The target is an N-acetyltransferase from Pararhodobacter marinus.

Target sequence: MTDDSLRPAAEALYLALKDDPFYAALEAVADRPDGPREAMLRYYLASMAEAERFGLLSLAPGKARGAAIWWLPQPPAIRDEKAVAQQAALQAAIGSRGRALYNRICAFMSDASADLTAQGDWYLSILGLHPDDQGQGLGRALIEPMIARADAEGAATYLETFVPRNHAFYRRLGYREAGAFTEPETDSRYSLMRRPAGG

Starting minibinder sequence: SDDDEEDEAFAKFLLRVLERARELVEEAGSSDAPELLRAIDEMIEKVRRGESPRSSLAKQLKEITSESLFEVVLEAYREVAAE

This is the structural model for those sequences.
Amino acid sequence: MTDDSLRPAAEALYLALKDDPFYAALEAVADRPDGPREAMLRYYLASMAEAERFGLLSLAPGKARGAAIWWLPQPPAIRDEKAVAQQAALQAAIGSRGRALYNRICAFMSDASADLTAQGDWYLSILGLHPDDQGQGLGRALIEPMIARADAEGAATYLETFVPRNHAFYRRLGYREAGAFTEPETDSRYSLMRRPAGG
Amino acid sequence: SDDDEEDEAFAKFLLRVLERARELVEEAGSSDAPELLRAIDEMIEKVRRGESPRSSLAKQLKEITSESLFEVVLEAYREVAAE
């Protein structure tokens, strides 16, 4: 997809995730000439482009604005290519300080999840809807088809969330808290929620 | 074994990338060239000692905080990967 076609979804993600401790921390340190908002929009655009190449991207249906980004298990060569591409995209989008912070937070979260997830698990990396499109069941519509596909393939899925009010949403979809942690860069609490294959 | 062959092939690839990065720094001749060459030579030495060869490039990129070093290693990677 072209950059123009994904821009509304990127703007929706920005607004939806603006107060999430992880994305707020990245925005606070993003050091690009056109300012932190544009840096974060580039980050969301790059993340969606990465999903089209190396993962799965779902866009909100109809005129709604929002996206879900999934990472699935991949062969080692593809994972290595993705990791290098991701570092390049992070540097270009949010600068060296943003990239370094992203790497430290994700290293902590990866270590924390290692004993709670399996190598075959699917990872819901980003989910957001424009505020005007929330409260209409569209979050479920965004992720339920991929959950059903994961079930058909015998795969569990998992996510991290810093937002306690989202627990009920994920629990209704069959997710249960597998662990909870304090992320040291943001000093913020988050839950790892996991859904076994078949719910 | 297959793992040993993959580790050796990746180490060879990574050395080609780092050696190319060294050439790019020498060609550019910037004021920070001595620092960049020193950092690249340290990375080369780690690879030659057999330290973390399989996931080494991505891990090394994540550890690079210098923008100049990051950009030159990334540029070298793109050139070598395109061969």

All structures and changes in binding described here are computational predictions, and none has been confirmed by experiment.

Round 1 applies L57Q/E67F to the starting binder, the first incumbent. L57, in helix 3, rests against target V84, while E67, in helix 4, only grazes target R32, Q91 and S96. In the L57Q/E67F variant, the predicted bond with the target is far weaker than in the incumbent. The variant cannot be placed reliably on the target. A polar amide beside a valine and an aromatic ring among polar residues are both plausible mismatches, but their effects cannot be separated.

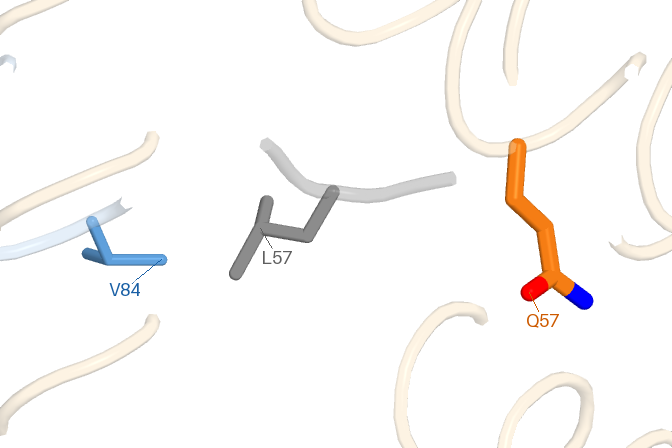
L57Q near target V84, with the variant laid onto the earlier pose, the old side chain in gray, the new one in orange and the target residue in blue. Each close-up shows one of several predicted models, with close polar atoms joined by dashes; the text counts only contacts that most of the models share.

Round 2 tests L61Y/I64A. L61, in helix 3, touches target V84, and both it and I64, in the following loop, form backbone hydrogen bonds to target R99. For this binder, the pair is predicted to hinder binding severely. No dependable binding geometry emerges. Tyrosine may crowd the contact with V84, or alanine may give too little support to the loop beside R99.

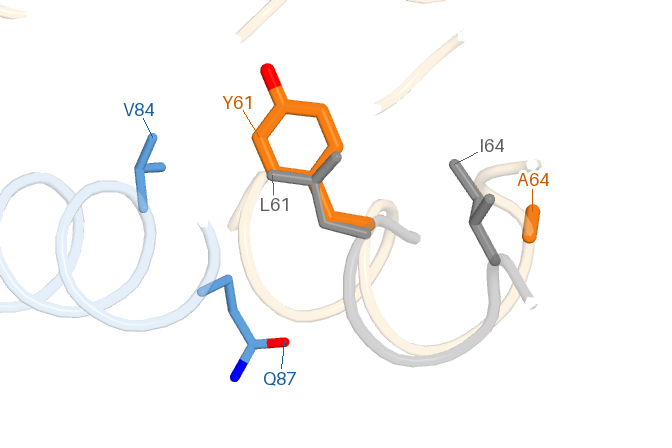
L61Y/I64A, with target V84 and Q87.

Round 3 makes the single replacement L61I, again at the leucine that meets target V84 and R99. Upon L61I, the modelled complex forms about as readily as before, and the incumbent stays. Isoleucine keeps the backbone bond to R99 and leans on target Q87 instead of V84, while binder K62 gains a backbone hydrogen bond to target N103. An aliphatic side chain of the same size apparently trades one contact for another at little cost.

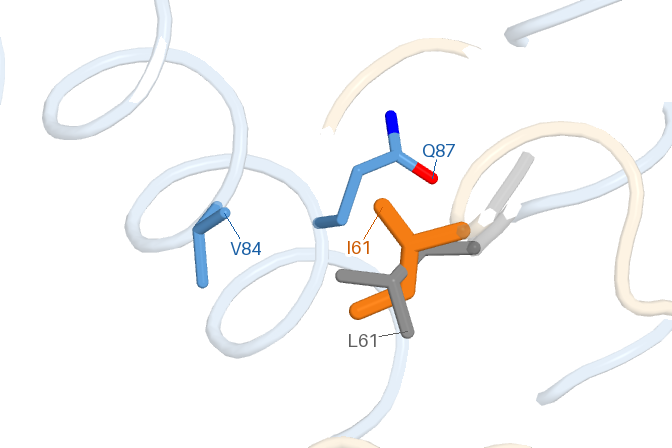
L61I, with target V84 and Q87.

Round 4 introduces T65P in the loop between helices 3 and 4, where the threonine brushes target S96. In the T65P variant, the computed bond with the target is weaker than in the incumbent. Proline makes the same marginal contact, so the contacts offer no explanation. Its rigid ring and lack of a backbone NH may suit this loop poorly.

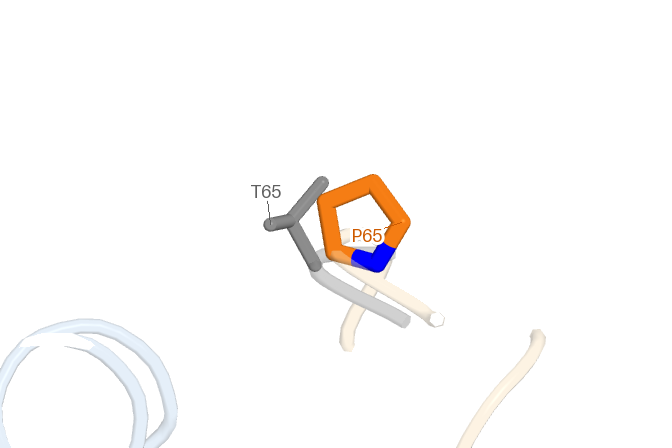
T65P, with no target residue close enough to be drawn.

Round 5 tests K62F in helix 3, where the lysine lies against target Q87 and N103. This replacement is predicted to hinder binding. Phenylalanine retains Q87 but loses N103. A flexible side chain with a polar tip probably fits between these two amides better than a rigid, nonpolar ring.

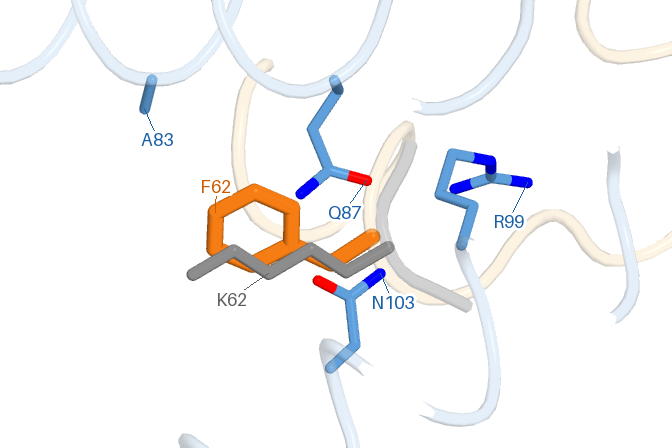
K62F, with target A83, Q87, R99 and N103.

Round 6 combines R54A, in the loop before helix 3, with S68I, in helix 4. Neither original residue has a persistent contact with the target. Upon R54A/S68I, the complex is expected to form less readily. The new residues also stay clear of the target, so any effect is presumably indirect, through the binder's shape or charge.

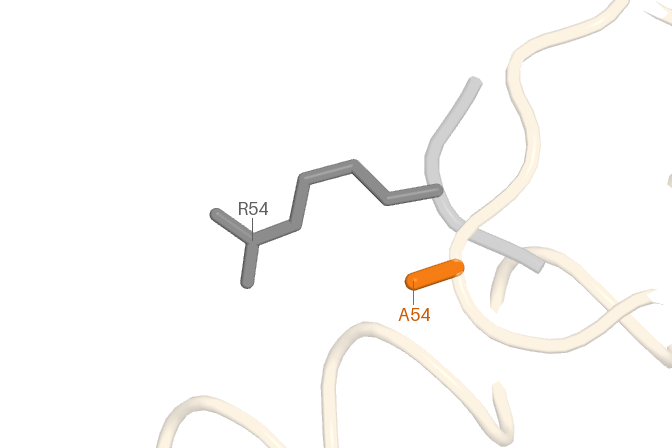
R54A, with no target residue near enough to appear.

Round 7 pairs L61F with L74Q. L61 contacts target V84 and R99, and L74, in helix 4, covers target A88. In this variant, the predicted bond with the target is much weaker than in the incumbent. Its position on the target is uncertain. Extra bulk at 61 or a polar group against the methyl of A88 could each disturb the nonpolar contact.

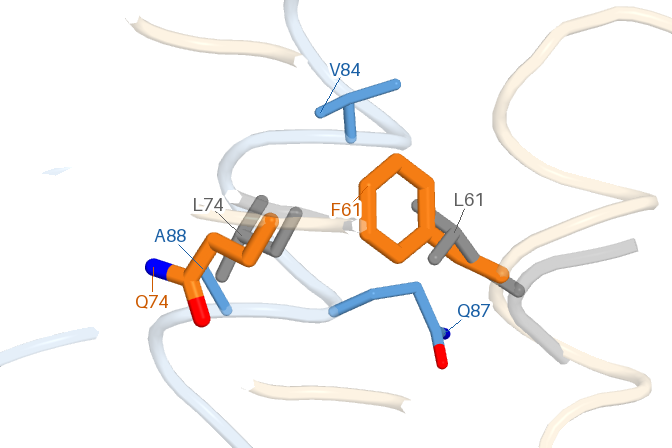
L61F/L74Q, with target V84, Q87 and A88.

Round 8 tests L57F, at the helix 3 leucine that rests against target V84. For this binder, L57F is predicted to help binding, and the variant becomes the incumbent. F57 keeps the V84 contact and gains a backbone hydrogen bond to target D80, which now also bonds to binder S56 and the backbone of A58. The ring cannot make these bonds itself. More likely it seats the start of helix 3 so that its free backbone NH groups face the aspartate, a favorable arrangement for a negative charge.

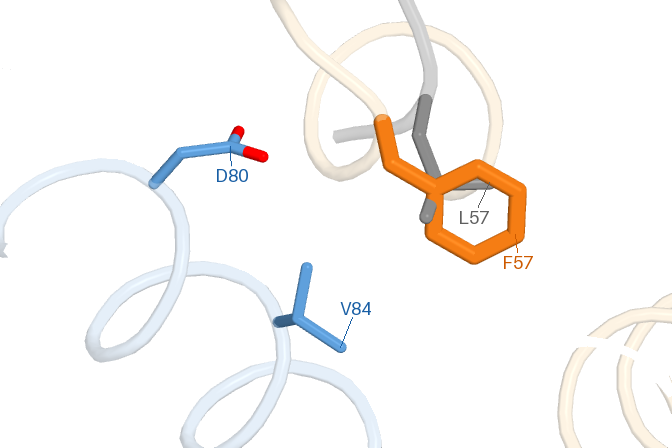
L57F, with target D80 and V84.

Round 9 applies F57L/I64A to the new incumbent. F57 engages target D80 and V84, and the backbone of I64 bonds to target R99. Upon F57L/I64A, the modelled complex forms far less readily. No reliable pose is found. Because F57L restores the original leucine, this variant differs from the starting design only by I64A, which implicates the alanine in the loss of a defined pose. The isoleucine side chain probably holds the loop in shape for R99.

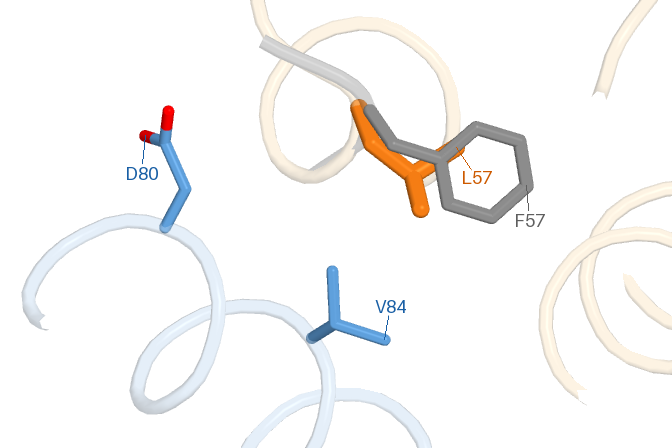
F57L, with target D80 and V84.

Round 10 tests S56V/K62V. S56, just before helix 3, hydrogen-bonds to target D80, and K62 touches target Q87 and N103. In the S56V/K62V variant, the computed bond with the target is far weaker than in the incumbent. V62 keeps both neighbors, but V56 merely touches D80, and the backbone bonds from binder F57 and A58 to that aspartate disappear. Loss of the serine hydroxyl is a likely cause, although valine at 62, a poor helix former, may contribute.

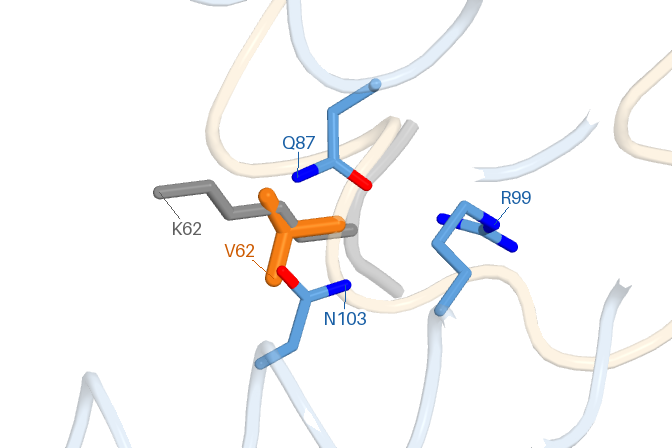
K62V, with target Q87, R99 and N103.

Round 11 makes F70Y/L74Y in helix 4. F70 sits among target Q87, A88, Q91 and R99, and L74 meets A88. Together, the replacements are predicted to hinder binding. Y70 hydrogen-bonds to the backbone of Q87 and A88 while still touching Q91 and R99, and Y74 stays against A88. However, binder S56, F57 and A58 all lose their bonds to target D80. The larger side chains may shift the binder, gaining polar contacts locally at the expense of those farther away.

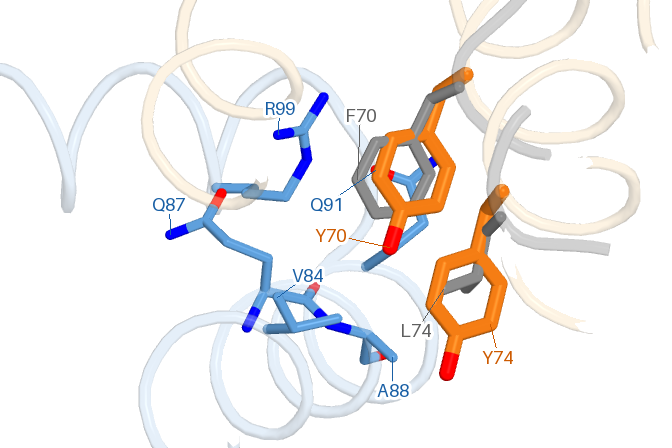
F70Y/L74Y, with target V84, Q87, A88, Q91 and R99.

Round 12 combines K62R with L74F, changing the lysine beside target Q87 and N103 and the leucine over target A88. Upon K62R/L74F, the complex is expected to form much less readily. R62 keeps the lysine's partners and F74 reaches target V84 as well as A88, yet the hydrogen bonds to target D80 are again lost. Both variants with a ring at 74 share this loss, suggesting that bulk there displaces helix 3, though neither isolates the replacement.

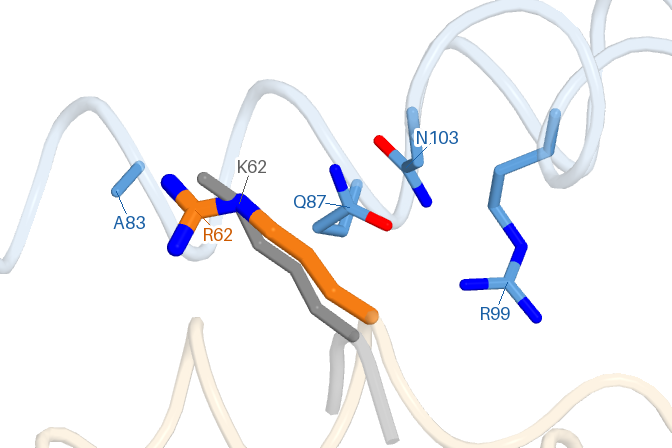
K62R, with target A83, Q87, R99 and N103.

Round 13 tests R38A, in helix 2, with E71L, in helix 4. Neither original side chain engages the target consistently. In the R38A/E71L variant, the predicted bond with the target is stronger than in the incumbent, and both replacements are carried forward. Neither new residue makes a lasting contact, but binder T65 gains a backbone hydrogen bond to target S96. Alanine and leucine both favor helices and may help position the loop indirectly. Their separate contributions are unknown.

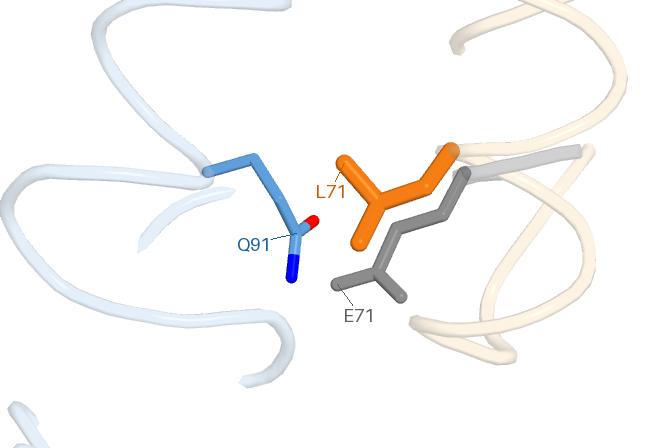
E71L, with target Q91.

Round 14 makes F70A, removing the ring that lies among target Q87, A88, Q91 and R99. For this binder, F70A is predicted to hinder binding greatly. The variant has no well-defined placement on the target. A methyl group cannot span these residues, so the ring appears to be a central anchor, covering A88 and the nonpolar stems of the longer side chains.

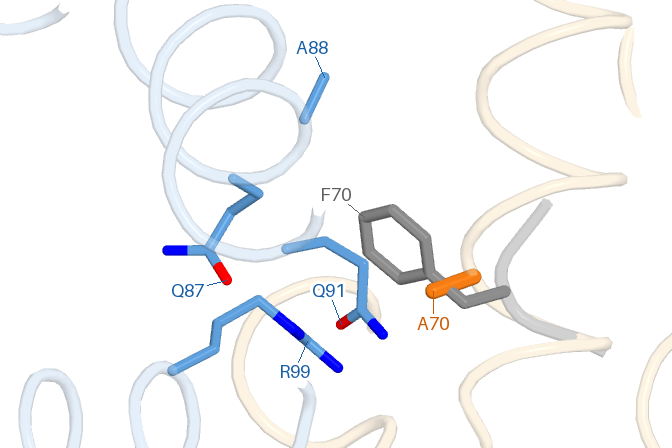
F70A, with target Q87, A88, Q91 and R99.

Round 15 tests L61F alone. In the incumbent, L61 touches target V84 and Q87 and bonds through its backbone to target R99. Upon L61F, the modelled complex forms far less readily. F61 preserves all of these contacts, but binder F57 and A58 lose V84, and T65 loses its bond to target S96. The ring probably wedges neighboring residues away from the target. This size limit would fit both the tolerance of isoleucine and the results for the earlier pairs with a ring at 61.

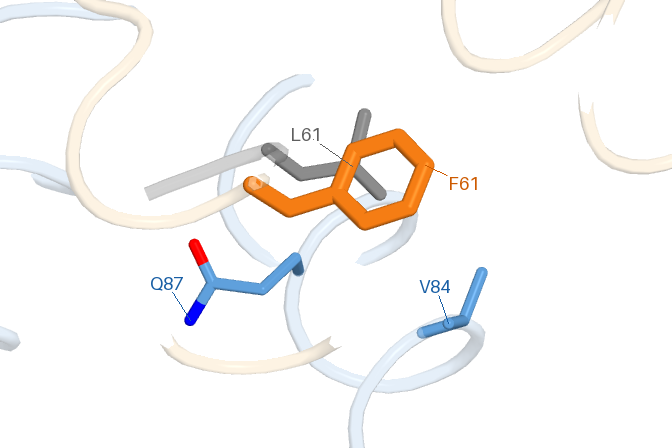
L61F, with target V84 and Q87.

Round 16 combines K46R, in helix 2, with Q60I, in helix 3, neither position being in regular contact with the target. In the K46R/Q60I variant, the computed bond with the target is stronger than in the incumbent, which it replaces. The new residues also remain off the interface, and the contacts do not account for the gain. Better packing within the binder is possible, but neither replacement can be credited individually.

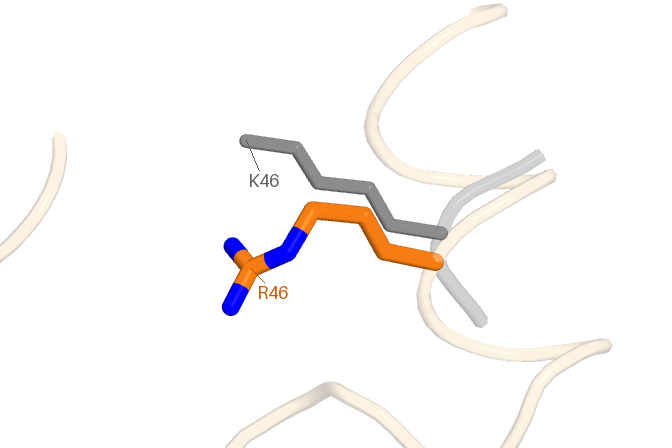
K46R, with no target residue within drawing range.

Round 17 tests E67D in helix 4. In the current incumbent, E67 forms a salt bridge with target R32. This replacement is predicted to hinder binding. D67 hydrogen-bonds to target Q91 and S96 instead, and binder T65 loses its backbone bond to S96. Aspartate keeps the charge but is one methylene shorter, so it probably falls short of R32 and disturbs the nearby loop.

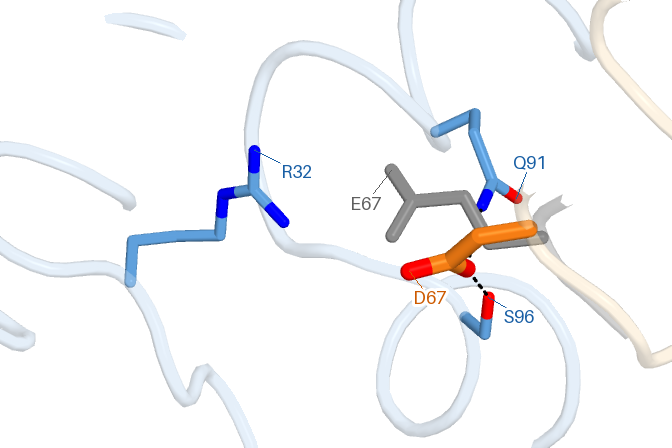
E67D, with target R32, Q91 and S96.

Round 18 applies S56K/E67M, changing the serine bonded to target D80 and the glutamate paired with target R32. Upon S56K/E67M, the complex is expected to form much less readily. No trustworthy pose is obtained. Methionine cannot form the salt bridge, and lysine, although opposite in charge to D80, is probably too long to take over the serine's role. Either change could be responsible.

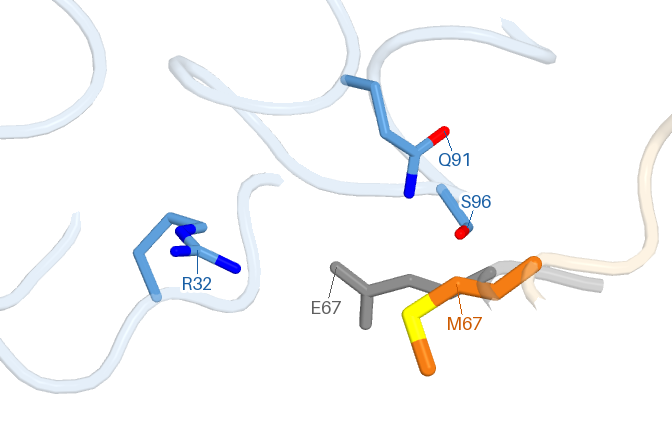
E67M, with target R32, Q91 and S96.

The best design overall is the round 16 variant, carrying R38A/K46R/L57F/Q60I/E71L. It is predicted to bind far better than the starting design, and its interface is modelled with confidence.

Final sequence: SDDDEEDEAFAKFLLRVLERARELVEEAGSSDAPELLAAIDEMIERVRRGESPRSSFAKILKEITSESLFLVVLEAYREVAAE

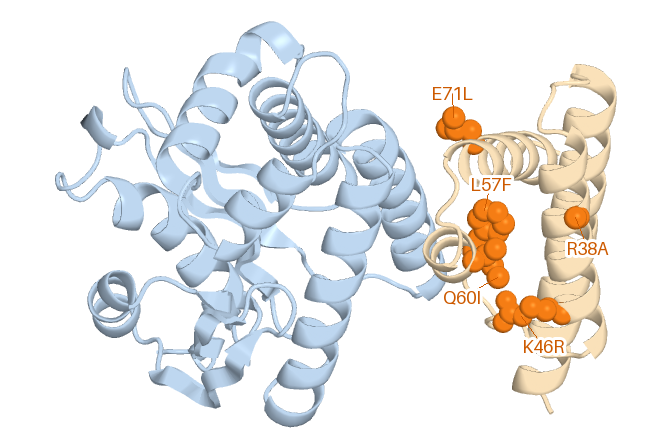
The whole final complex, with the target in pale blue, the binder in pale orange and the side chains that differ from the start as orange spheres.

The predictions favor a binder that covers target A83, V84 and A88 with nonpolar side chains of the right size. That means phenylalanine at 57, a medium aliphatic residue such as leucine or isoleucine at 61, and the phenylalanine anchor at 70. A58, L74 and Y77 complete this surface, although 58 and 77 were never varied. Around it, the favored polar contacts are S56 and the backbone of 57 and 58 with target D80, lysine at 62 beside target Q87 and N103, and glutamate at 67 reaching target R32. Backbone bonds from 61 and 64 to target R99, and from 65 to target S96, appear to need a well-supported loop, with isoleucine retained at 64.

The predictions disfavor a ring at 61 or 62, alanine at 64 or 70, proline at 65 and a shorter acid at 67. Paired replacements also argue, less firmly, against losing the serine at 56 or placing polar or aromatic residues at 74. Changes outside the interface can help, but added contacts at one position do not appear to pay when they cost the hydrogen bonds to target D80 or S96.